Redesigning a minibinder for acyl-coenzyme A thioesterase 13

The target is acyl-coenzyme A thioesterase 13 from Caenogastropoda: MPHKAARALEIMRAFAKKRISSGRFDSAVLSKAIITGGSEGHVKCKIPVTPELLNGIGTLHGGAVATMVDSVSTWALVSVGKNVPGVSVDLSISFMKAANPGDTVVVEARVSHLGRRLAFLNVDVTSRSTGSLLAQGRHTKFVGGLGEKKNSTESSSTC

The starting design is a 66-residue minibinder: MSERERAQKIAEDILDELEKLGLDEEAMIDKALDIIDERVGSDDDDFYFGFQAFVRFLEALDERSQ

Co-folded model of the target and the binder:
Amino acid sequence: MPHKAARALEIMRAFAKKRISSGRFDSAVLSKAIITGGSEGHVKCKIPVTPELLNGIGTLHGGAVATMVDSVSTWALVSVGKNVPGVSVDLSISFMKAANPGDTVVVEARVSHLGRRLAFLNVDVTSRSTGSLLAQGRHTKFVGGLGEKKNSTESSSTC
Amino acid sequence: MSERERAQKIAEDILDELEKLGLDEEAMIDKALDIIDERVGSDDDDFYFGFQAFVRFLEALDERSQ
Repeated sequence: MPHKAARALEIMRAFAKKRISSGRFDSAVLSKAIITGGSEGHVKCKIPVTPELLNGIGTLHGGAVATMVDSVSTWALVSVGKNVPGVSVDLSISFMKAANPGDTVVVEARVSHLGRRLAFLNVDVTSRSTGSLLAQGRHTKFVGGLGEKKNSTESSSTC
Repeated sequence: MSERERAQKIAEDILDELEKLGLDEEAMIDKALDIIDERVGSDDDDFYFGFQAFVRFLEALDERSQ
């Protein structure tokens, strides 16, 4: 098991590095993210709450949280299956508690189900300083266009 | 040639070259992403192809180490 976890980490680190280096929208939120662990379909990282990530009342911007949920869950996804990031079809976030400036958030994402056409991803965002759950995300991505030819008679979906 | 087959060919060529240098596995992995970016480009149009080549590189490395 450690060998597969090490390879999954290499894959996720490479993907994250290439995405962040491209300097697009998500890199402003994720440029200081550090992947601290993971295995196939699972990643954990920490992200400091820096001043540019704050909203008008001085707490972590909800849009930054949404970007963390979107990107970090995609990192978990690329470690499994055909290693493709897919296309978002749903992104849902419940905000439970504010994150304060100076904190670090721990973002943990998992592939909860990988079907033939859809991937279902879950994300927890917690405070490193208190351990409190700050937000939960669900992310559904379409992956079927990339695998449809091979699976003409089979589905990888479960219940 | 499909994109996956192109990615695999590039990955195997890079692995052949790195093995000729006598590098250990960790050193080869550390260099591979940079070499891929150098050969296939690292802009938006090349991003996913380069990533796929890196995944194929890791697969080839595992196959040869068995």

The site on the target combines a hydrophobic patch (Ile11, Ala14, Phe15 and Val78) with charged residues, including Arg7, Glu10, Lys17, Lys18 and Arg24, and a loop carrying Asn83. The binder faces it with its second and third helices. All structures and outcomes here come from computation, with no affinity measured. Each candidate modifies the best design so far, and substitutions always refer to the binder.

The first candidate, p.Glu26Arg, is predicted to boost binding. In helix 2, Glu26 has no steady partner on the target, whereas arginine forms a salt bridge with target Glu10. Bringing a positive charge to that acid probably explains the gain, and Arg26 is kept.

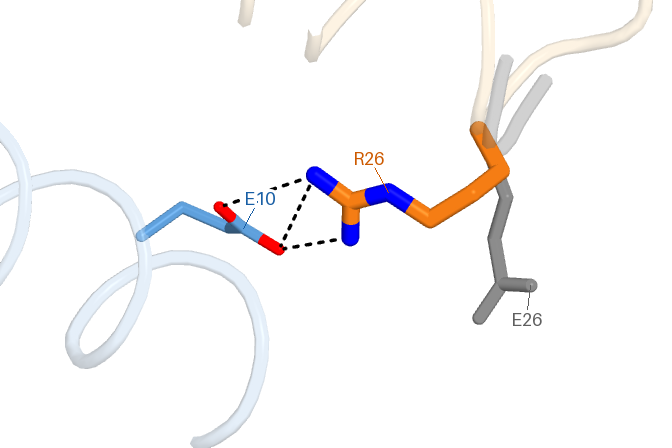
The p.Glu26Arg substitution, with the old side chain in gray, the new one in orange and target Glu10 in blue. Throughout, dashed lines are the polar contacts of just the one model drawn; the text counts only contacts that most of the models share.

Combining p.Glu3Arg and p.Tyr48Ser leaves predicted binding about level. In helix 1, Glu3 rests against target Lys149, while arginine only grazes target Asn151 and Ser152. In helix 3, the small serine gives up Tyr48's contact with target Pro85. Neither substitution is adopted here.

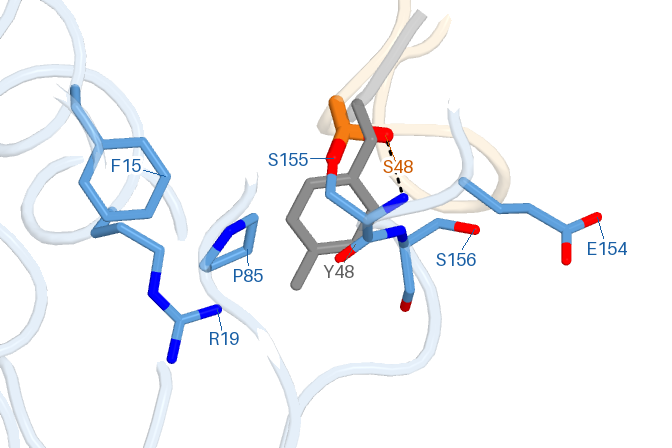
The p.Tyr48Ser substitution, with target residues including Phe15, Arg19 and Pro85.

With p.Glu38Ala, p.Phe49Leu and p.Ser65Ala, the candidate scores above the best design so far. None of these positions in helices 2 and 3 holds a steady target contact before or after, so contacts do not explain the gain. All three carry forward.

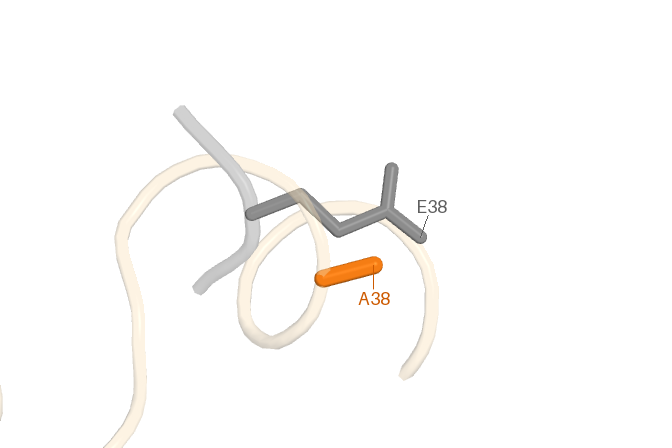
The p.Glu38Ala substitution, with no target residue near enough to draw.

Together, p.Ser2Tyr, p.Glu5Tyr and p.Val55Leu are predicted to diminish binding sharply. Loop residue 2 loses target Lys150, and residue 5 in helix 1 stays off the interface. In helix 3, Leu55 touches target Ile11 and Asn83 as valine does, but binder Gln52 and Arg56 lose their hydrogen bonds to that asparagine. The longer leucine may crowd the target loop, though its effect is not isolated.

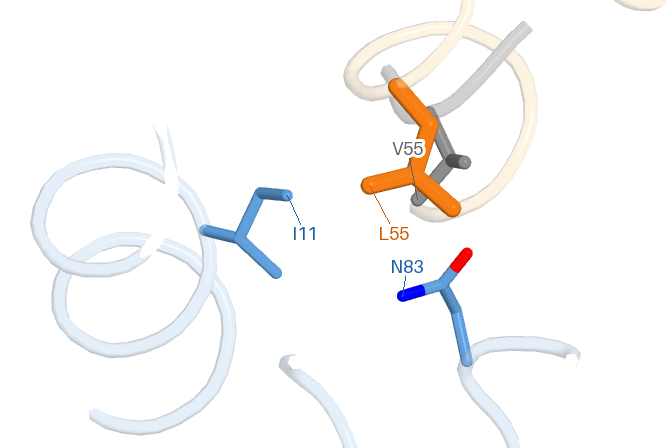
The p.Val55Leu substitution beside target Ile11 and Asn83.

The pairing of p.Lys20Ala and p.Tyr48Ser is predicted to boost binding, and both are retained. Position 20 in helix 1 has no lasting target contact either way, and serine drops the tyrosine's packing against target Val84 and Pro85. That ring appears dispensable, but the contacts offer no reason for the improvement.

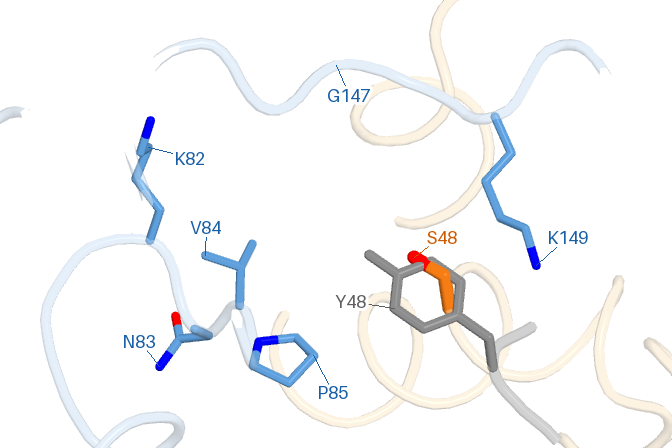
The p.Tyr48Ser substitution, with target residues including Asn83, Val84 and Pro85.

A candidate carrying p.Phe47Leu, p.Arg56Lys and p.Leu58Ile scores far below the best design so far. All three sit in helix 3. Phe47 lies against target Phe15, Lys18 and Arg19, and leucine keeps none of these contacts. Lys56 lacks arginine's hydrogen bond to target Asn83, while Ile58 retains target Arg7 but loses Ile11. The binder shifts, and its Glu25 no longer bridges to target Arg7. Any of these losses could contribute.

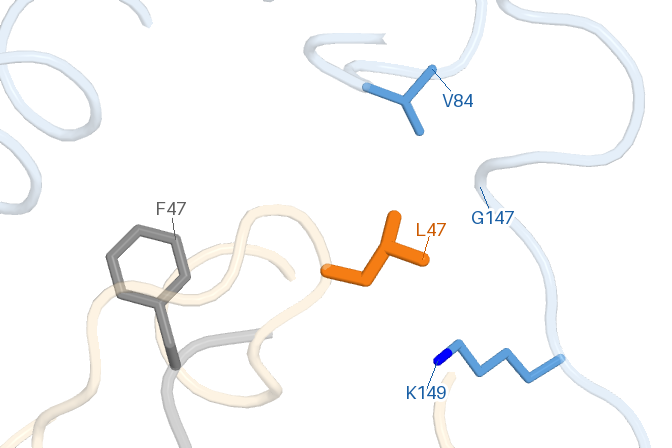
The p.Phe47Leu substitution near target Val84, Gly147 and Lys149, with the old binder overlaid on the new pose.

Introducing p.Asp37Trp, p.Phe51Trp and p.Phe54Met is predicted to diminish binding greatly. In helix 2, Trp37 replaces a salt bridge to target Lys18 with packing alone. In helix 3, Trp51 reaches target Ala14 and hydrogen-bonds to the target's Asn83 backbone but leaves Lys18, while Met54 keeps target Ala14 and loses Glu10. The binder moves, perhaps to accommodate the larger rings.

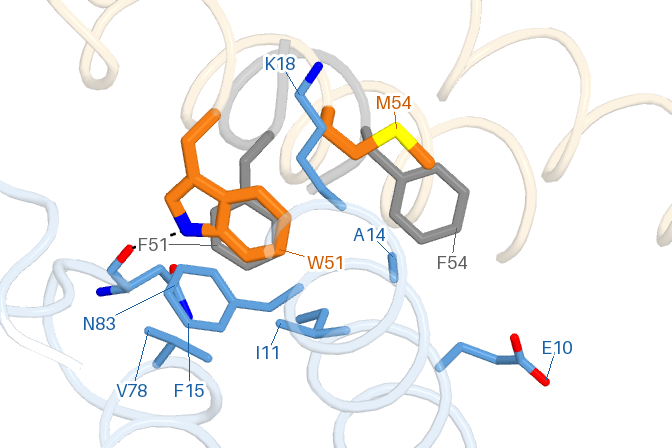
The p.Phe51Trp and p.Phe54Met substitutions among target Glu10, Ile11, Ala14, Phe15, Lys18, Val78 and Asn83.

The combination of p.Ile10Val, p.Asp45Ala and p.Asp46Asn scores above the best design so far and replaces it. These positions in helices 1 and 3 make no steady target contact in either form. Removing two acids near binder Asp44 might ease local repulsion, but the contacts leave the gain unexplained.

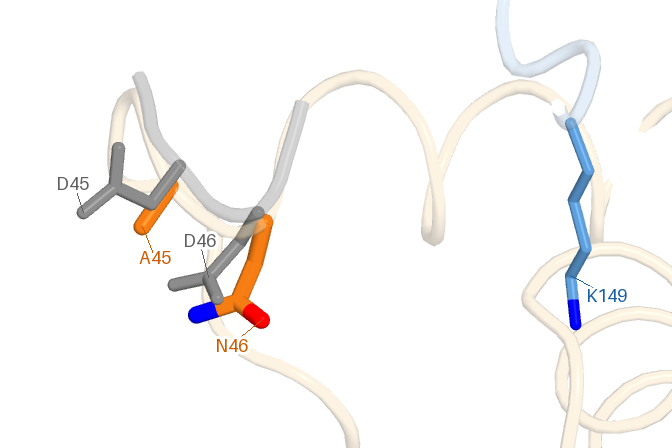
The p.Asp45Ala and p.Asp46Asn substitutions, with target Lys149.

With p.Leu15Phe, p.Arg26Asp and p.Phe51Leu, binding is predicted to diminish steeply. Position 15 in helix 1 remains off the interface. Asp26 loses the salt bridge to target Glu10, whose charge it now shares. Phe51 spans target Ile11, Phe15, Lys18, Val78 and Asn83, of which the smaller leucine reaches only Phe15. Both charge and packing plausibly matter.

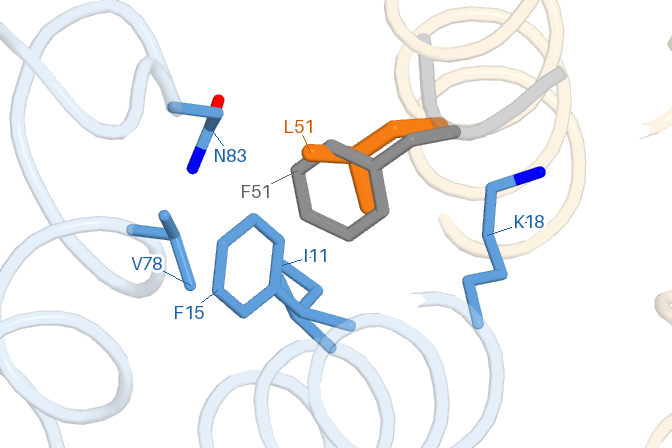
The p.Phe51Leu substitution amid target Ile11, Phe15, Lys18, Val78 and Asn83.

Next, the candidate with p.Leu33Glu, p.Phe47Ile and p.Leu58Ile scores far below the best design so far. In helix 2, Glu33 trades leucine's packing against target Ala14 and Lys18 for a salt bridge to target Lys17, while binder Asp34 loses its bridge to that lysine. The pose changes, and Ile47 meets target Pro85 instead of phenylalanine's partners. Ile58 keeps target Arg7 and Ile11, which suggests the trouble lies more with the other two.

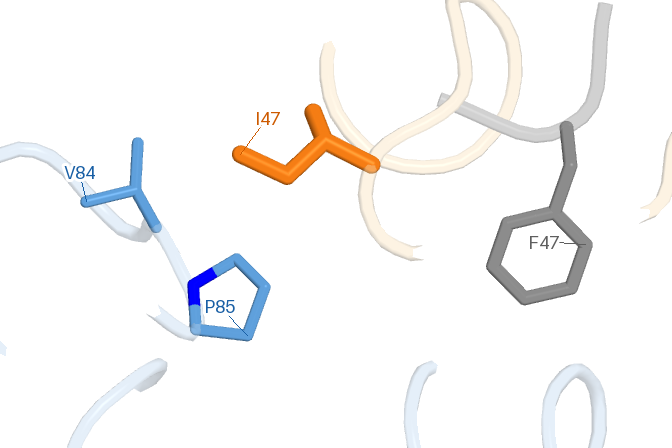
The p.Phe47Ile substitution near target Val84 and Pro85, with the old binder overlaid on the new pose.

Pairing p.Asp37Gly with p.Asp62Asn is predicted to diminish binding substantially. Glycine has no side chain to bridge to target Lys18. In helix 3, Asp62 hydrogen-bonds to target His3 and forms a salt bridge with target Arg7, but neutral asparagine only brushes them. Losing two acids that face basic residues is the likely cost.

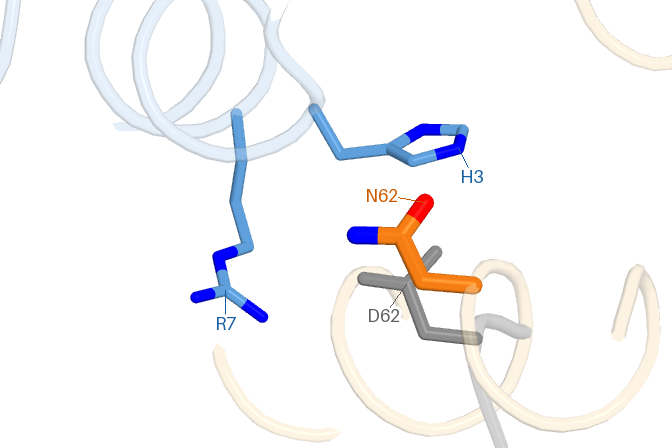
The p.Asp62Asn substitution beside target His3 and Arg7.

Given p.Val55Ala and p.Asp62Glu, the candidate scores far below the best design so far. The short Ala55 keeps target Asn83 but loses Ile11. Glu62 preserves the bridge to target Arg7 without holding target His3, and the binder settles differently. Side-chain length may matter at both positions, even when the chemistry is conserved.

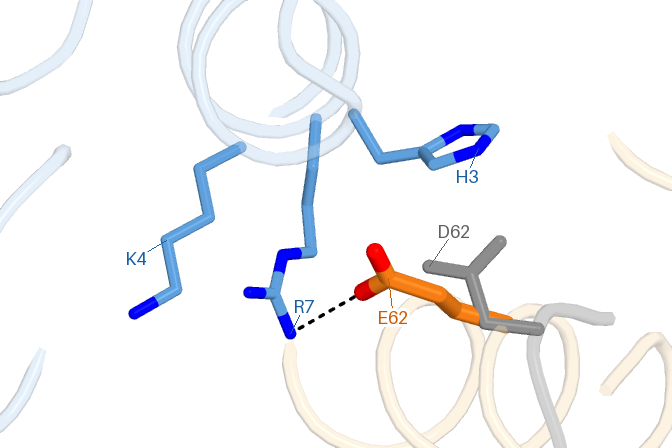
The p.Asp62Glu substitution with target His3, Lys4 and Arg7.

The set p.Phe51Trp, p.Arg56Leu and p.Leu61Lys is predicted to diminish binding markedly. Trp51 again bonds to the backbone of target Asn83 and leaves target Lys18. Leucine cannot supply Arg56's hydrogen bond to target Asn83, and position 61 in helix 3 loses a glancing contact with target Arg7. As in the earlier tryptophan candidate, the binder shifts and its Glu25 and Asp34 salt bridges break, suggesting an oversized ring.

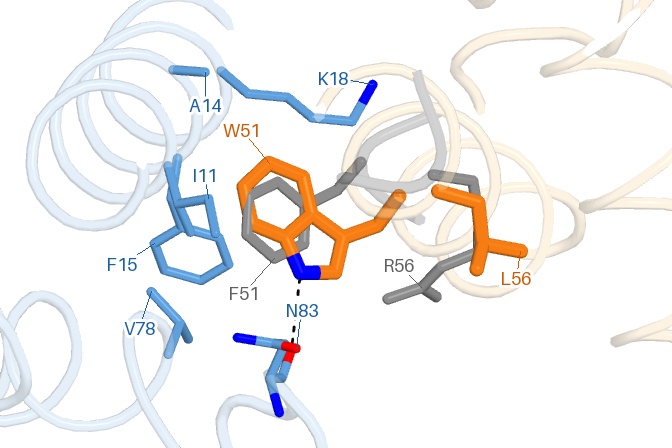
The p.Phe51Trp and p.Arg56Leu substitutions, with target residues including Ile11, Phe15, Lys18 and Asn83.

A candidate with p.Asp44Asn, p.Phe51Tyr and p.Asp62Tyr scores far below the best design so far. Along helix 3, Asn44 loses the salt bridge to target Arg24, and Tyr62 merely packs against target His3 and Arg7. Tyr51 gains a hydrogen bond to the backbone of target Asn83 but loses target Val78. The new bond apparently cannot offset the combined losses.

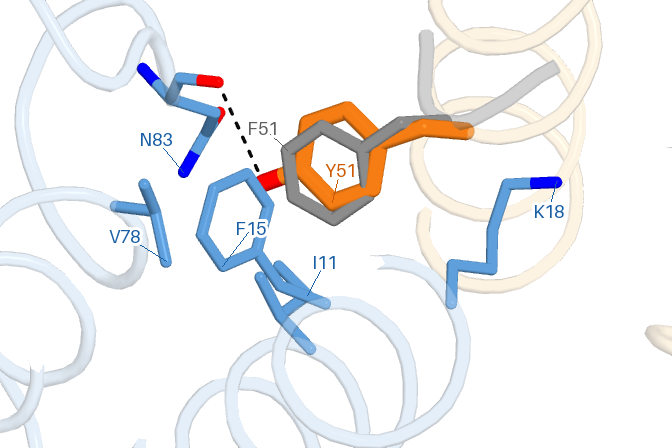
The p.Phe51Tyr substitution among target Ile11, Phe15, Lys18, Val78 and Asn83.

Combining p.Phe47Asn, p.Gly50Asp and p.Asp62Glu is predicted to diminish binding. Polar Asn47 abandons the aromatic packing and only skims target Val84. In helix 3, Asp50 turns glycine's faint contact with target Lys18 into a salt bridge, but binder Asp37 loses its own as the pose changes. Glu62 again lets go of target His3. New polar contacts seem a poor exchange for the original arrangement.

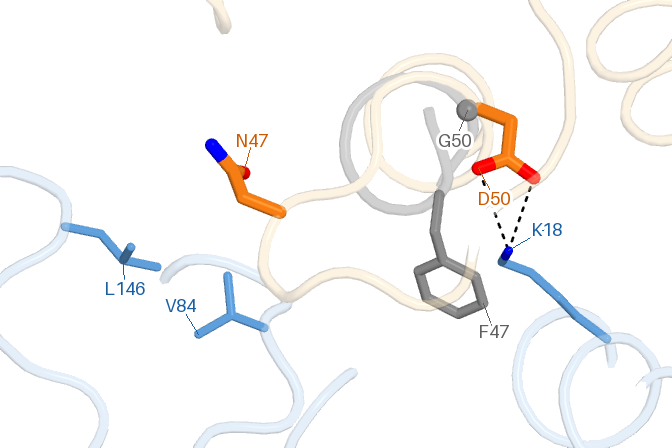
The p.Phe47Asn and p.Gly50Asp substitutions near target Lys18, Val84 and Leu146, with the old binder overlaid on the new pose.

With p.Asp34Glu, p.Phe51Met and p.Gln52Arg, the candidate scores far below the best design so far. In helix 2, Glu34 loses the bridge to target Lys17. Flexible Met51 gains target Ala14 but gives up target Ile11, Val78 and Asn83, and Arg52 lacks glutamine's hydrogen bond to that asparagine's backbone. The binder moves, plausibly because its hold on the target loop is gone.

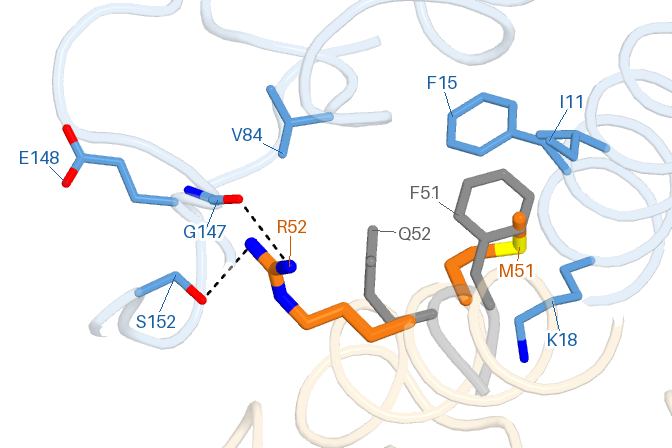
The p.Phe51Met and p.Gln52Arg substitutions, with target residues including Ile11, Phe15, Lys18 and Val84.

The best design overall carries p.Ile10Val, p.Lys20Ala, p.Glu26Arg, p.Glu38Ala, p.Asp45Ala, p.Asp46Asn, p.Tyr48Ser, p.Phe49Leu and p.Ser65Ala. It scores far above the start and has a confidently predicted interface.

Its sequence is: MSERERAQKVAEDILDELEALGLDERAMIDKALDIIDARVGSDDANFSLGFQAFVRFLEALDERAQ

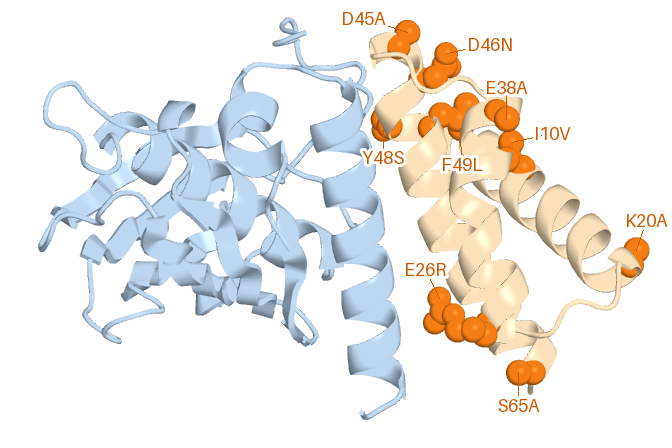
The final complex, with the target in pale blue, the binder in pale orange and side chains that differ from the start as orange spheres.

Against this target, the predictions favor a closely fitted hydrophobic face: binder Phe47 and Phe51 against target Phe15, Val55 and Leu58 against target Ile11, and Leu33 and Phe54 against target Ala14. Binder Gln52 and Arg56 add hydrogen bonds to target Asn83.

Around that face, they favor complementary charges: binder Glu25 and Asp62 for target Arg7, Asp34 for target Lys17, Asp37 for target Lys18, Asp44 for target Arg24, and Arg26 for target Glu10. Only Arg26 is tested alone, so the other preferences are inferred from contacts and grouped substitutions. On that evidence, the predictions favor varying positions away from the interface, and they argue against replacing Phe47 or Phe51, resizing Val55, or neutralizing or lengthening the binder's bridging aspartates.